# Mutating a minibinder against Mycobacterium phospholipase C 4

The target was phospholipase C 4 from Mycobacterium, possibly a single domain of the enzyme.

Target sequence: MWEKTALIVSYDENGGFFDHVVPATAPAGTPGEYVTVPDIDQVPGSGGIRGPIGLGFRVPCFVISPYSRGPQMVHDTFDHTSQLRLLETRFGVPVPNLTAWRRSVTGDMTSTFNFAVPPNSSWPNLDYPGLHALSTVPQCVPNAALGTINRGIPYRVPDPQIMPTQETTPTRGIPSGPC

Starting binder, 68 residues: GLIILLIPLPDDPDDDDPIEPVAVMIIIHYDYDKGELRILIIIVTRRRHRNGGNVRDEYEMSTIYYRL

The two are predicted to dock like this:
Amino acid sequence: MWEKTALIVSYDENGGFFDHVVPATAPAGTPGEYVTVPDIDQVPGSGGIRGPIGLGFRVPCFVISPYSRGPQMVHDTFDHTSQLRLLETRFGVPVPNLTAWRRSVTGDMTSTFNFAVPPNSSWPNLDYPGLHALSTVPQCVPNAALGTINRGIPYRVPDPQIMPTQETTPTRGIPSGPC
Amino acid sequence: GLIILLIPLPDDPDDDDPIEPVAVMIIIHYDYDKGELRILIIIVTRRRHRNGGNVRDEYEMSTIYYRL
């Protein structure tokens, strides 16, 4: 049955991590997309502010299927509700309480699949000599007593701030050098 | 926590079960402030109606919530 299956695994939260994409937020006054709790000043982390819910920062997500074999770039935006929308699209079951705004700014994850080509059920070759070496990569230690990989070096916001750009030809590898 | 979704992409028209689960979504969240493990399970159930040679499918989404 693998050839007819999708397995989707994601984290339930960003964990304080974000990428270069600014999460969308609904226009002011959008019903159901703004915080309405009565005691906002007693909500930890709110700062006493009733703001938009928005899409939130990046979370990791895997789409594992014979129909999702790439390489392809998918530019659609998904959030946690996108998995529910996939169920809605696949089976025709309604997903309640999704605002029109949220439906307009997110996809239903169908774009992560390619049904126009035969599915590839073959097991991918994961025999990379470096995979085991990743578990042995030392912590970057030019200041190990001080915890140097973002663990003791103060971050300074650049001045001027410059928005990063997406790589056009990405290079991936094990980090090297002093850190 | 994790969100795990297992979904069959093509339907199985040869399955004769009148009621069966067809998709499962499991949401596992640990609430550190309260020390609670919360598990939400979302199940899509197919109800298949056969009337002679005709087959009609109805799908329903249901939820099960655990707090441990």

The site comprised a target strand from Thr5 to Tyr11, a helical face bearing Gln83, Leu86, Leu87, Arg90 and Phe91, and loop residues including Lys4, Tyr67, Phe113 and Phe115. The binder's first strand paired with the target strand through backbone hydrogen bonds, while its other strands lay against the helix.

All structures and outcomes here were computed, and none was measured. Each mutant was compared with the parent, the best design up to that point.

## L9F + V44W

Binder Leu9 sat in a loop among target Thr5, Ala6, Tyr67, Phe113 and Phe115, and binder Val44, on the third strand, touched target Leu87 and Phe91. The pair is expected to reduce affinity. The mutant could not be placed reliably on the target. Either aromatic ring may have been too bulky.

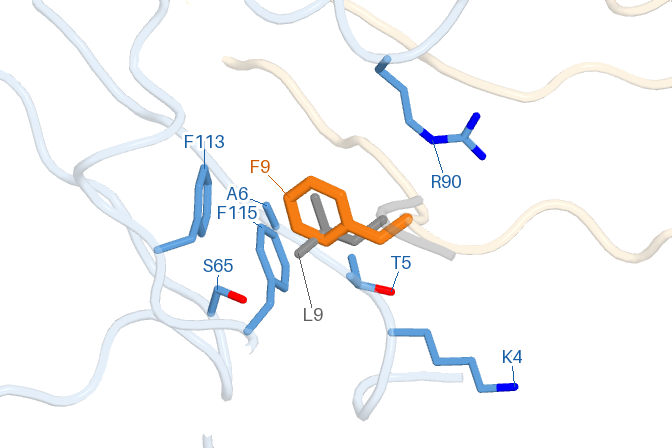
L9F near target Ala6, Phe113 and Phe115, with the old side chain gray, the new one orange and target residues blue. Here and below, any dashes link polar atoms that lie close in one sampled model; the text counts only contacts that most of the models share.

## P10V + E60T

Binder loop residue Pro10 rested on target Lys4, while Glu60, on the fourth strand, grazed target Val93. These mutations are expected to enhance affinity greatly, and the mutant became the parent. Val10 kept the Lys4 contact and added a backbone hydrogen bond to target Arg90; Thr60 stayed peripheral. Removing proline may have freed the loop, though neither mutation was tested alone.

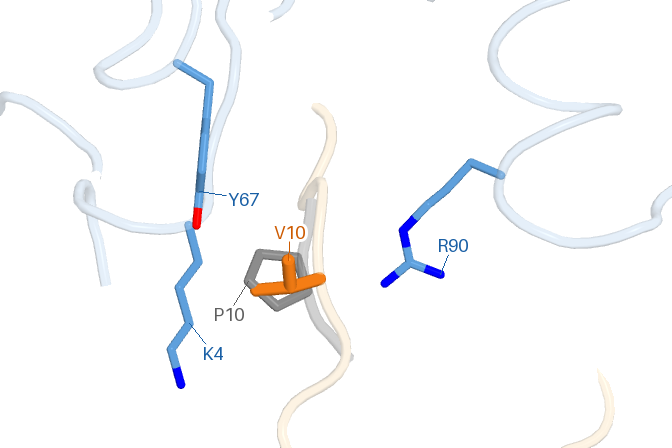
P10V with target Lys4, Tyr67 and Arg90.

## I7W + I28H

On the first strand, binder Ile7 paired with target Ala6 and packed against Leu86, Leu87, Arg90 and Phe91. Binder Ile28, on the second strand, skimmed target Asp12. A large reduction in affinity is expected. Trp7 touched only target Thr5, and His28 remained marginal. The indole probably did not fit between strand and helix.

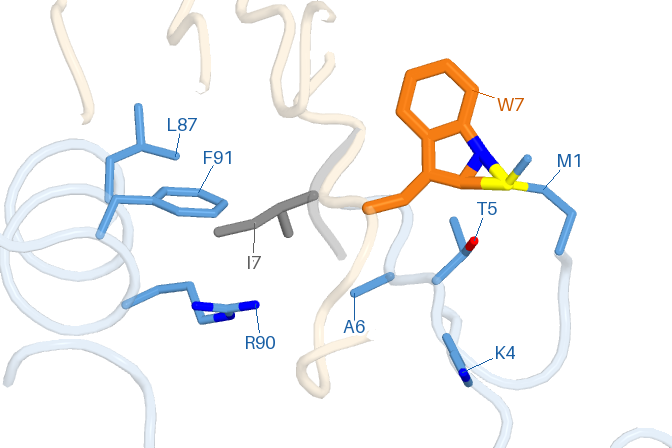
I7W with target Thr5, Ala6, Leu87 and Phe91.

## L5Y + V10K

Binder Leu5 lay against target Ile8, Gln83 and Leu87, and Val10 against target Lys4. The combination is expected to reduce affinity. Tyr5 kept its neighbors and hydrogen-bonded to the Gln83 backbone, and Lys10 reached target Tyr67, but binder Leu9 lost its hydrogen bond to target Arg90. Positive charge near Lys4 may have outweighed the added contacts.

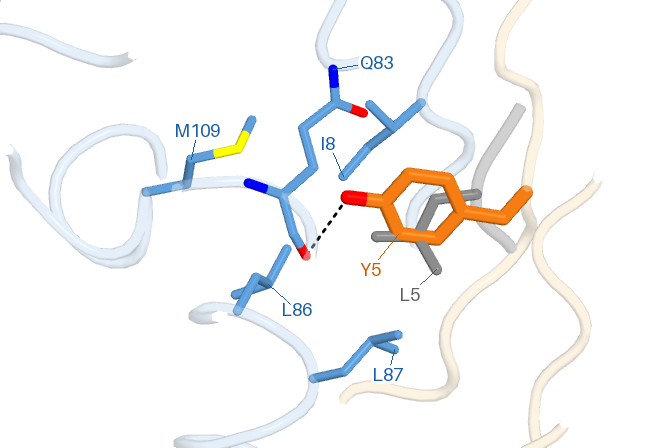
L5Y with target Ile8, Gln83 and Leu87.

## L9S + Y59E

Binder Leu9 occupied its largely aromatic pocket, and Tyr59, on the fourth strand, leaned on target Phe91. This mutant is expected to reduce affinity sharply. Ser9 retained only the backbone bond to target Arg90, and binder Ile7 lost some packing, while Glu59 touched target Phe91 and Val93. Serine was probably too small and polar for the pocket.

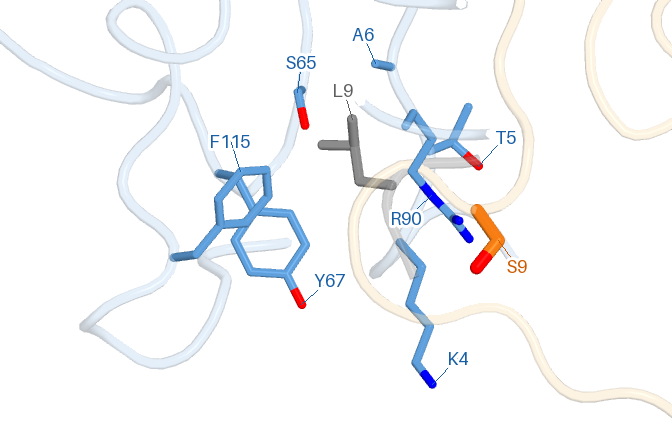
L9S with target Ala6, Tyr67, Arg90 and Phe115.

## I64E

Binder Ile64, on the fourth strand, had no lasting contact with the target. Affinity is expected to stay about the same, and the parent was retained. Glu64 also stayed clear, which likely explained why its charge was tolerated.

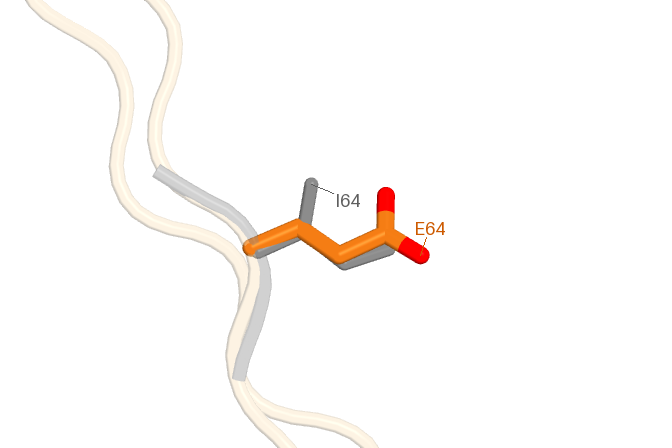
I64E, with no target residue near enough to draw.

## I7H

Binder Ile7 bridged target Ala6 and the helix. Histidine here is expected to reduce affinity severely. His7 left both and hydrogen-bonded to target Met1 and Thr5 instead, while binder Leu2 and Leu6 lost packing on the target strand. A polar ring apparently could not replace the branched hydrocarbon that held the strand in place.

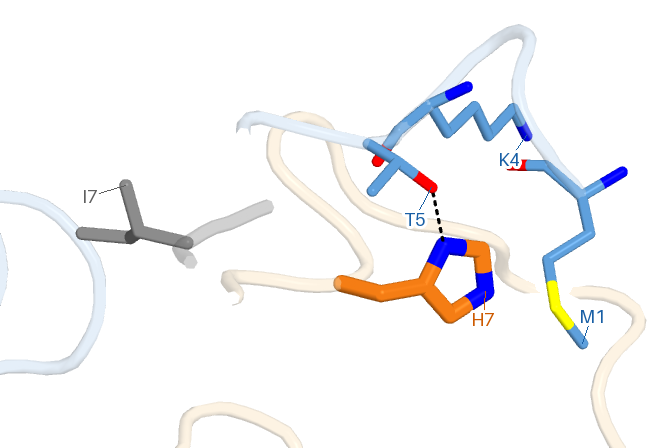
I7H with target Met1, Lys4 and Thr5, the old binder overlaid on the new pose.

## I3N + I7V

Binder Ile3 paired with target Ser10 and touched Asp12, while Ile7 packed against the helix. Together the mutations are expected to reduce affinity. Both backbone pairings survived, but Asn3 lost the Asp12 contact, and Val7 reached target Leu87 and Phe91 without touching Leu86 or Arg90. Thinner packing at either position could have been responsible.

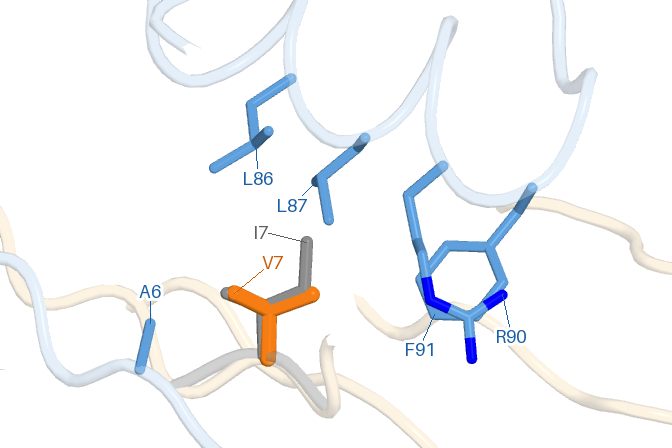
I7V with target Ala6, Leu86, Leu87, Arg90 and Phe91.

## L6I

Binder Leu6, on the first strand, lay over target Thr5 and Leu7. No appreciable change in affinity is expected, so the parent stood. Ile6 only brushed target Thr5, Ala6 and Leu7, suggesting that close packing here mattered little.

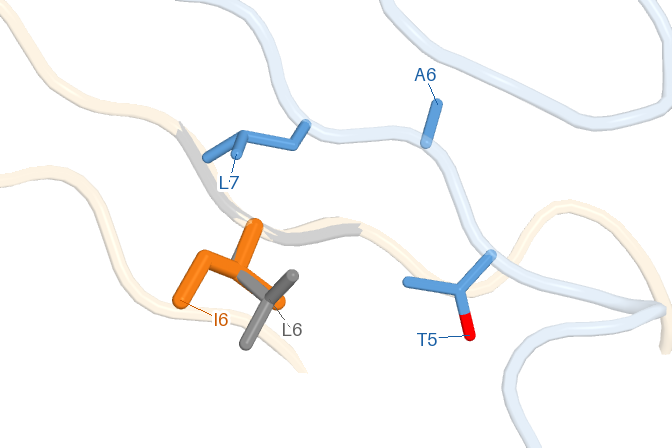
L6I with target Thr5, Ala6 and Leu7.

## I28E + S62R

Binder Ile28 lay at the fringe of target Asp12, and Ser62, on the fourth strand, made no persistent target contact. The pair is expected to enhance affinity, and both mutations were carried forward. Glu28 remained marginal and Arg62 stayed off the target, so the contacts did not explain the gain.

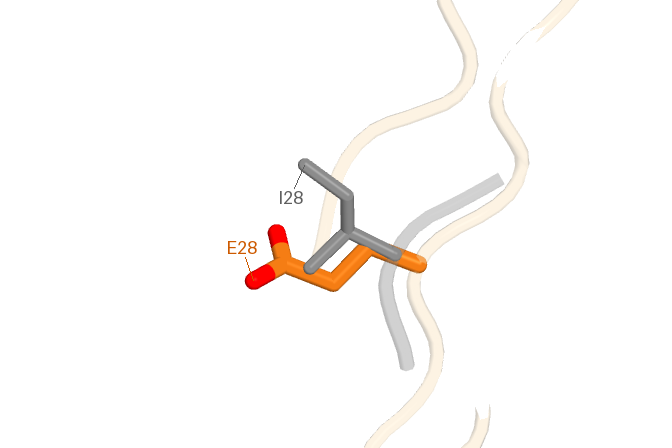
I28E, with no target residue close enough to show.

## I4L + L9K

Binder Ile4 grazed target Leu7 and Ile8, while Leu9 filled the pocket by target Phe113 and Phe115. A steep reduction in affinity is expected. Leu4 picked up target Val9, but Lys9 left the pocket and merely skirted target Lys4 and Arg90. A charged side chain was probably unwelcome among the aromatic rings.

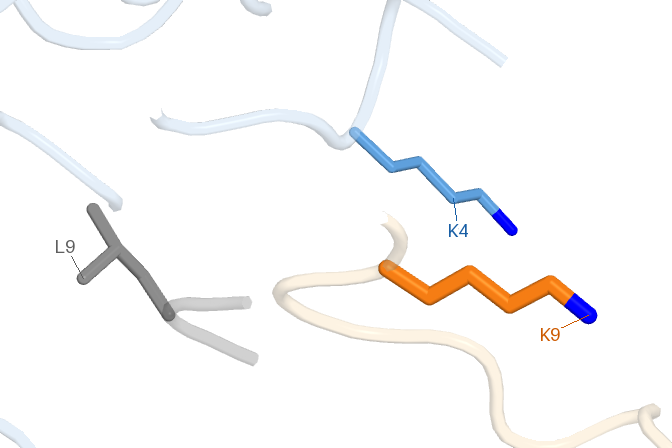
L9K with target Lys4, the old binder overlaid on the new pose.

## I7Q + E28Y

Binder Ile7 nestled against target Ala6 and the helix, and Glu28 was only just within reach of target Asp12. These mutations are expected to reduce affinity greatly. Gln7 lost the strand pairing and helix packing, while Tyr28 stayed peripheral. As with histidine, polarity at position 7 was the likely problem.

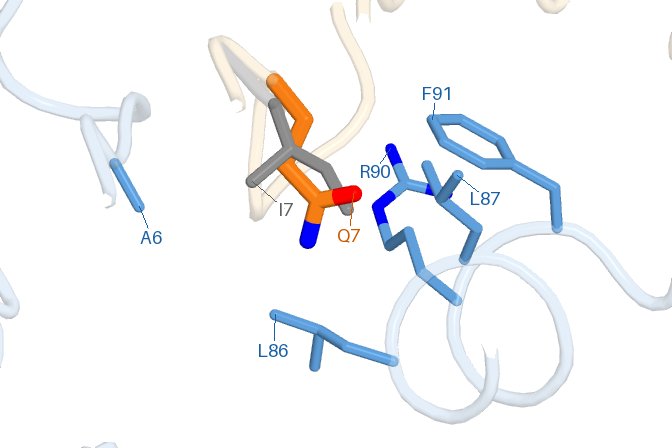
I7Q with target Ala6, Leu86, Leu87, Arg90 and Phe91.

## Y59K

Binder Tyr59 rested on target Phe91. Lysine in its place is expected to reduce affinity. Lys59 still touched Phe91 but brought positive charge close to target Arg90. Repulsion may have contributed, as may the loss of the aromatic ring, which the earlier glutamate also lacked.

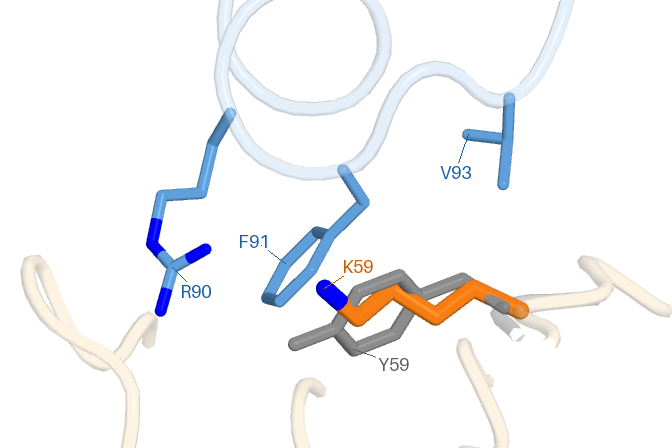
Y59K with target Arg90, Phe91 and Val93.

## L2Y + I3S

Binder Leu2 packed against target Tyr11, and Ile3 against target Asp12 and His80. Reduced affinity is expected for this mutant. Tyr2 made only glancing contact, and Ser3 traded its packing for hydrogen bonds to target Ser10 and Gln83. Those bonds seemingly did not repay the nonpolar contact lost across the two positions.

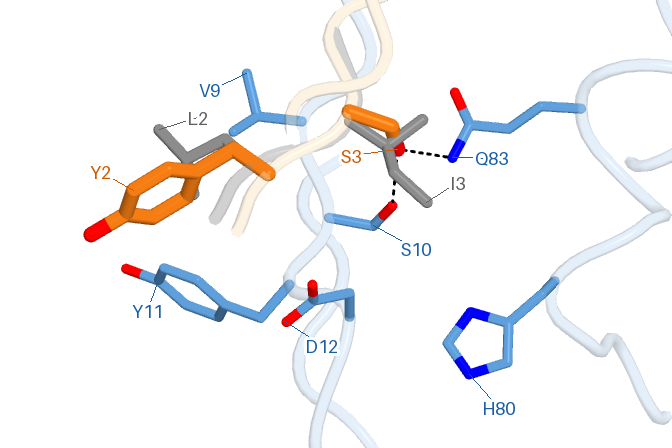
L2Y and I3S with target Ser10, Tyr11, Asp12, His80 and Gln83.

## L9E

Binder Leu9 combined pocket packing with backbone bonds to target Lys4 and Arg90. Glutamate is expected to reduce affinity drastically. Glu9 formed a salt bridge with Arg90 but abandoned the pocket, and binder Leu6 and Ile7 lost packing too. This single mutation suggested that an ion pair could not replace the buried leucine.

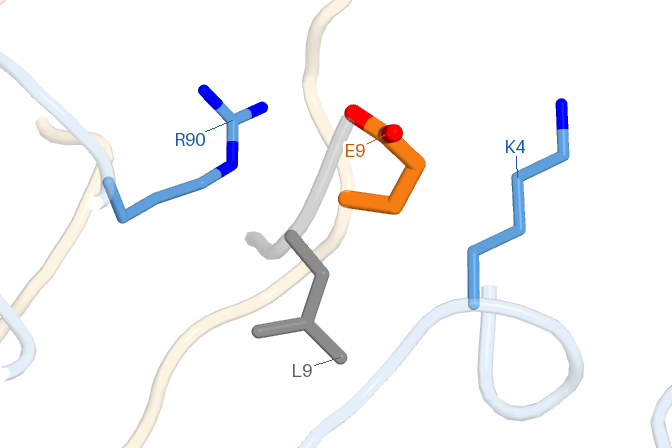
L9E with target Lys4 and Arg90, the old binder overlaid on the new pose.

## P8E

Binder Pro8, ending the first strand, touched target Phe91 and hydrogen-bonded through its backbone to Arg90. The mutation is expected to enhance affinity, and it was kept. Glu8 preserved that bond and formed a salt bridge with Arg90, which binder Asp11 gave up. Binder Val10 exchanged its Arg90 bond for backbone pairing with target Lys4, and binder Asp12 gained a salt bridge to Lys4. The acid probably helped because it reached Arg90 while Ile7 and Leu9 stayed seated.

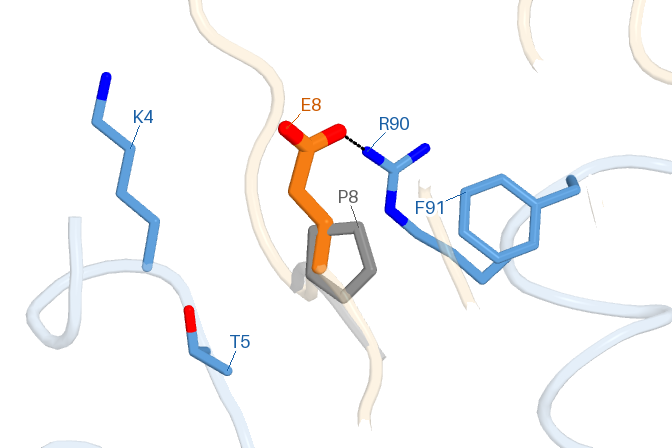
P8E with target Lys4, Thr5, Arg90 and Phe91.

## The final design

The best design carried P8E + P10V + I28E + E60T + S62R. Its modelled interface was confident, and the mutations together are expected to enhance affinity greatly over the start.

Final sequence: GLIILLIELVDDPDDDDPIEPVAVMIIEHYDYDKGELRILIIIVTRRRHRNGGNVRDEYTMRTIYYRL

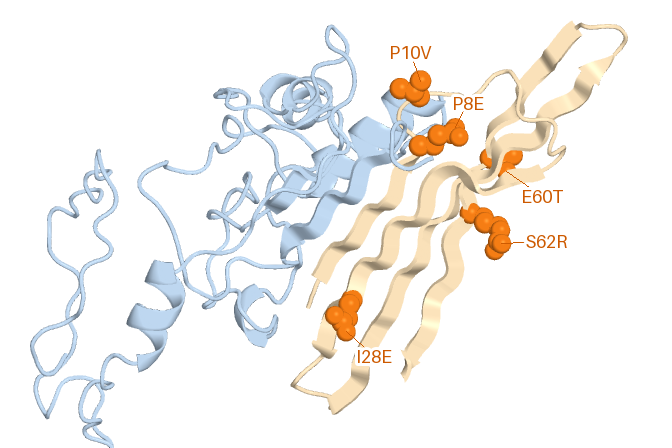
The final complex, with the target pale blue, the binder pale orange and the mutated side chains as orange spheres.

## What this target wants from a binder

The predictions favored a binder strand paired along the target from Lys4 to Asp12 and anchored by two aliphatic side chains: Ile7 against the helix around Leu87 and Phe91, and Leu9 in the pocket by Tyr67, Phe113 and Phe115. Every mutant altering either anchor fared worse, whether the replacement was bulkier, smaller, polar or charged, though most carried a second mutation.

Around the anchors, the predictions favored glutamate at binder position 8, facing target Arg90, and tyrosine at 59, on target Phe91. Evidence from paired mutations alone supported valine at 10 and keeping aliphatic residues at 2, 3 and 5. Binder positions 6 and 64 each tolerated the substitution tried. The changes to avoid were adding positive charge near target Arg90, and possibly Lys4, and trading hydrophobic packing for hydrogen bonds or salt bridges.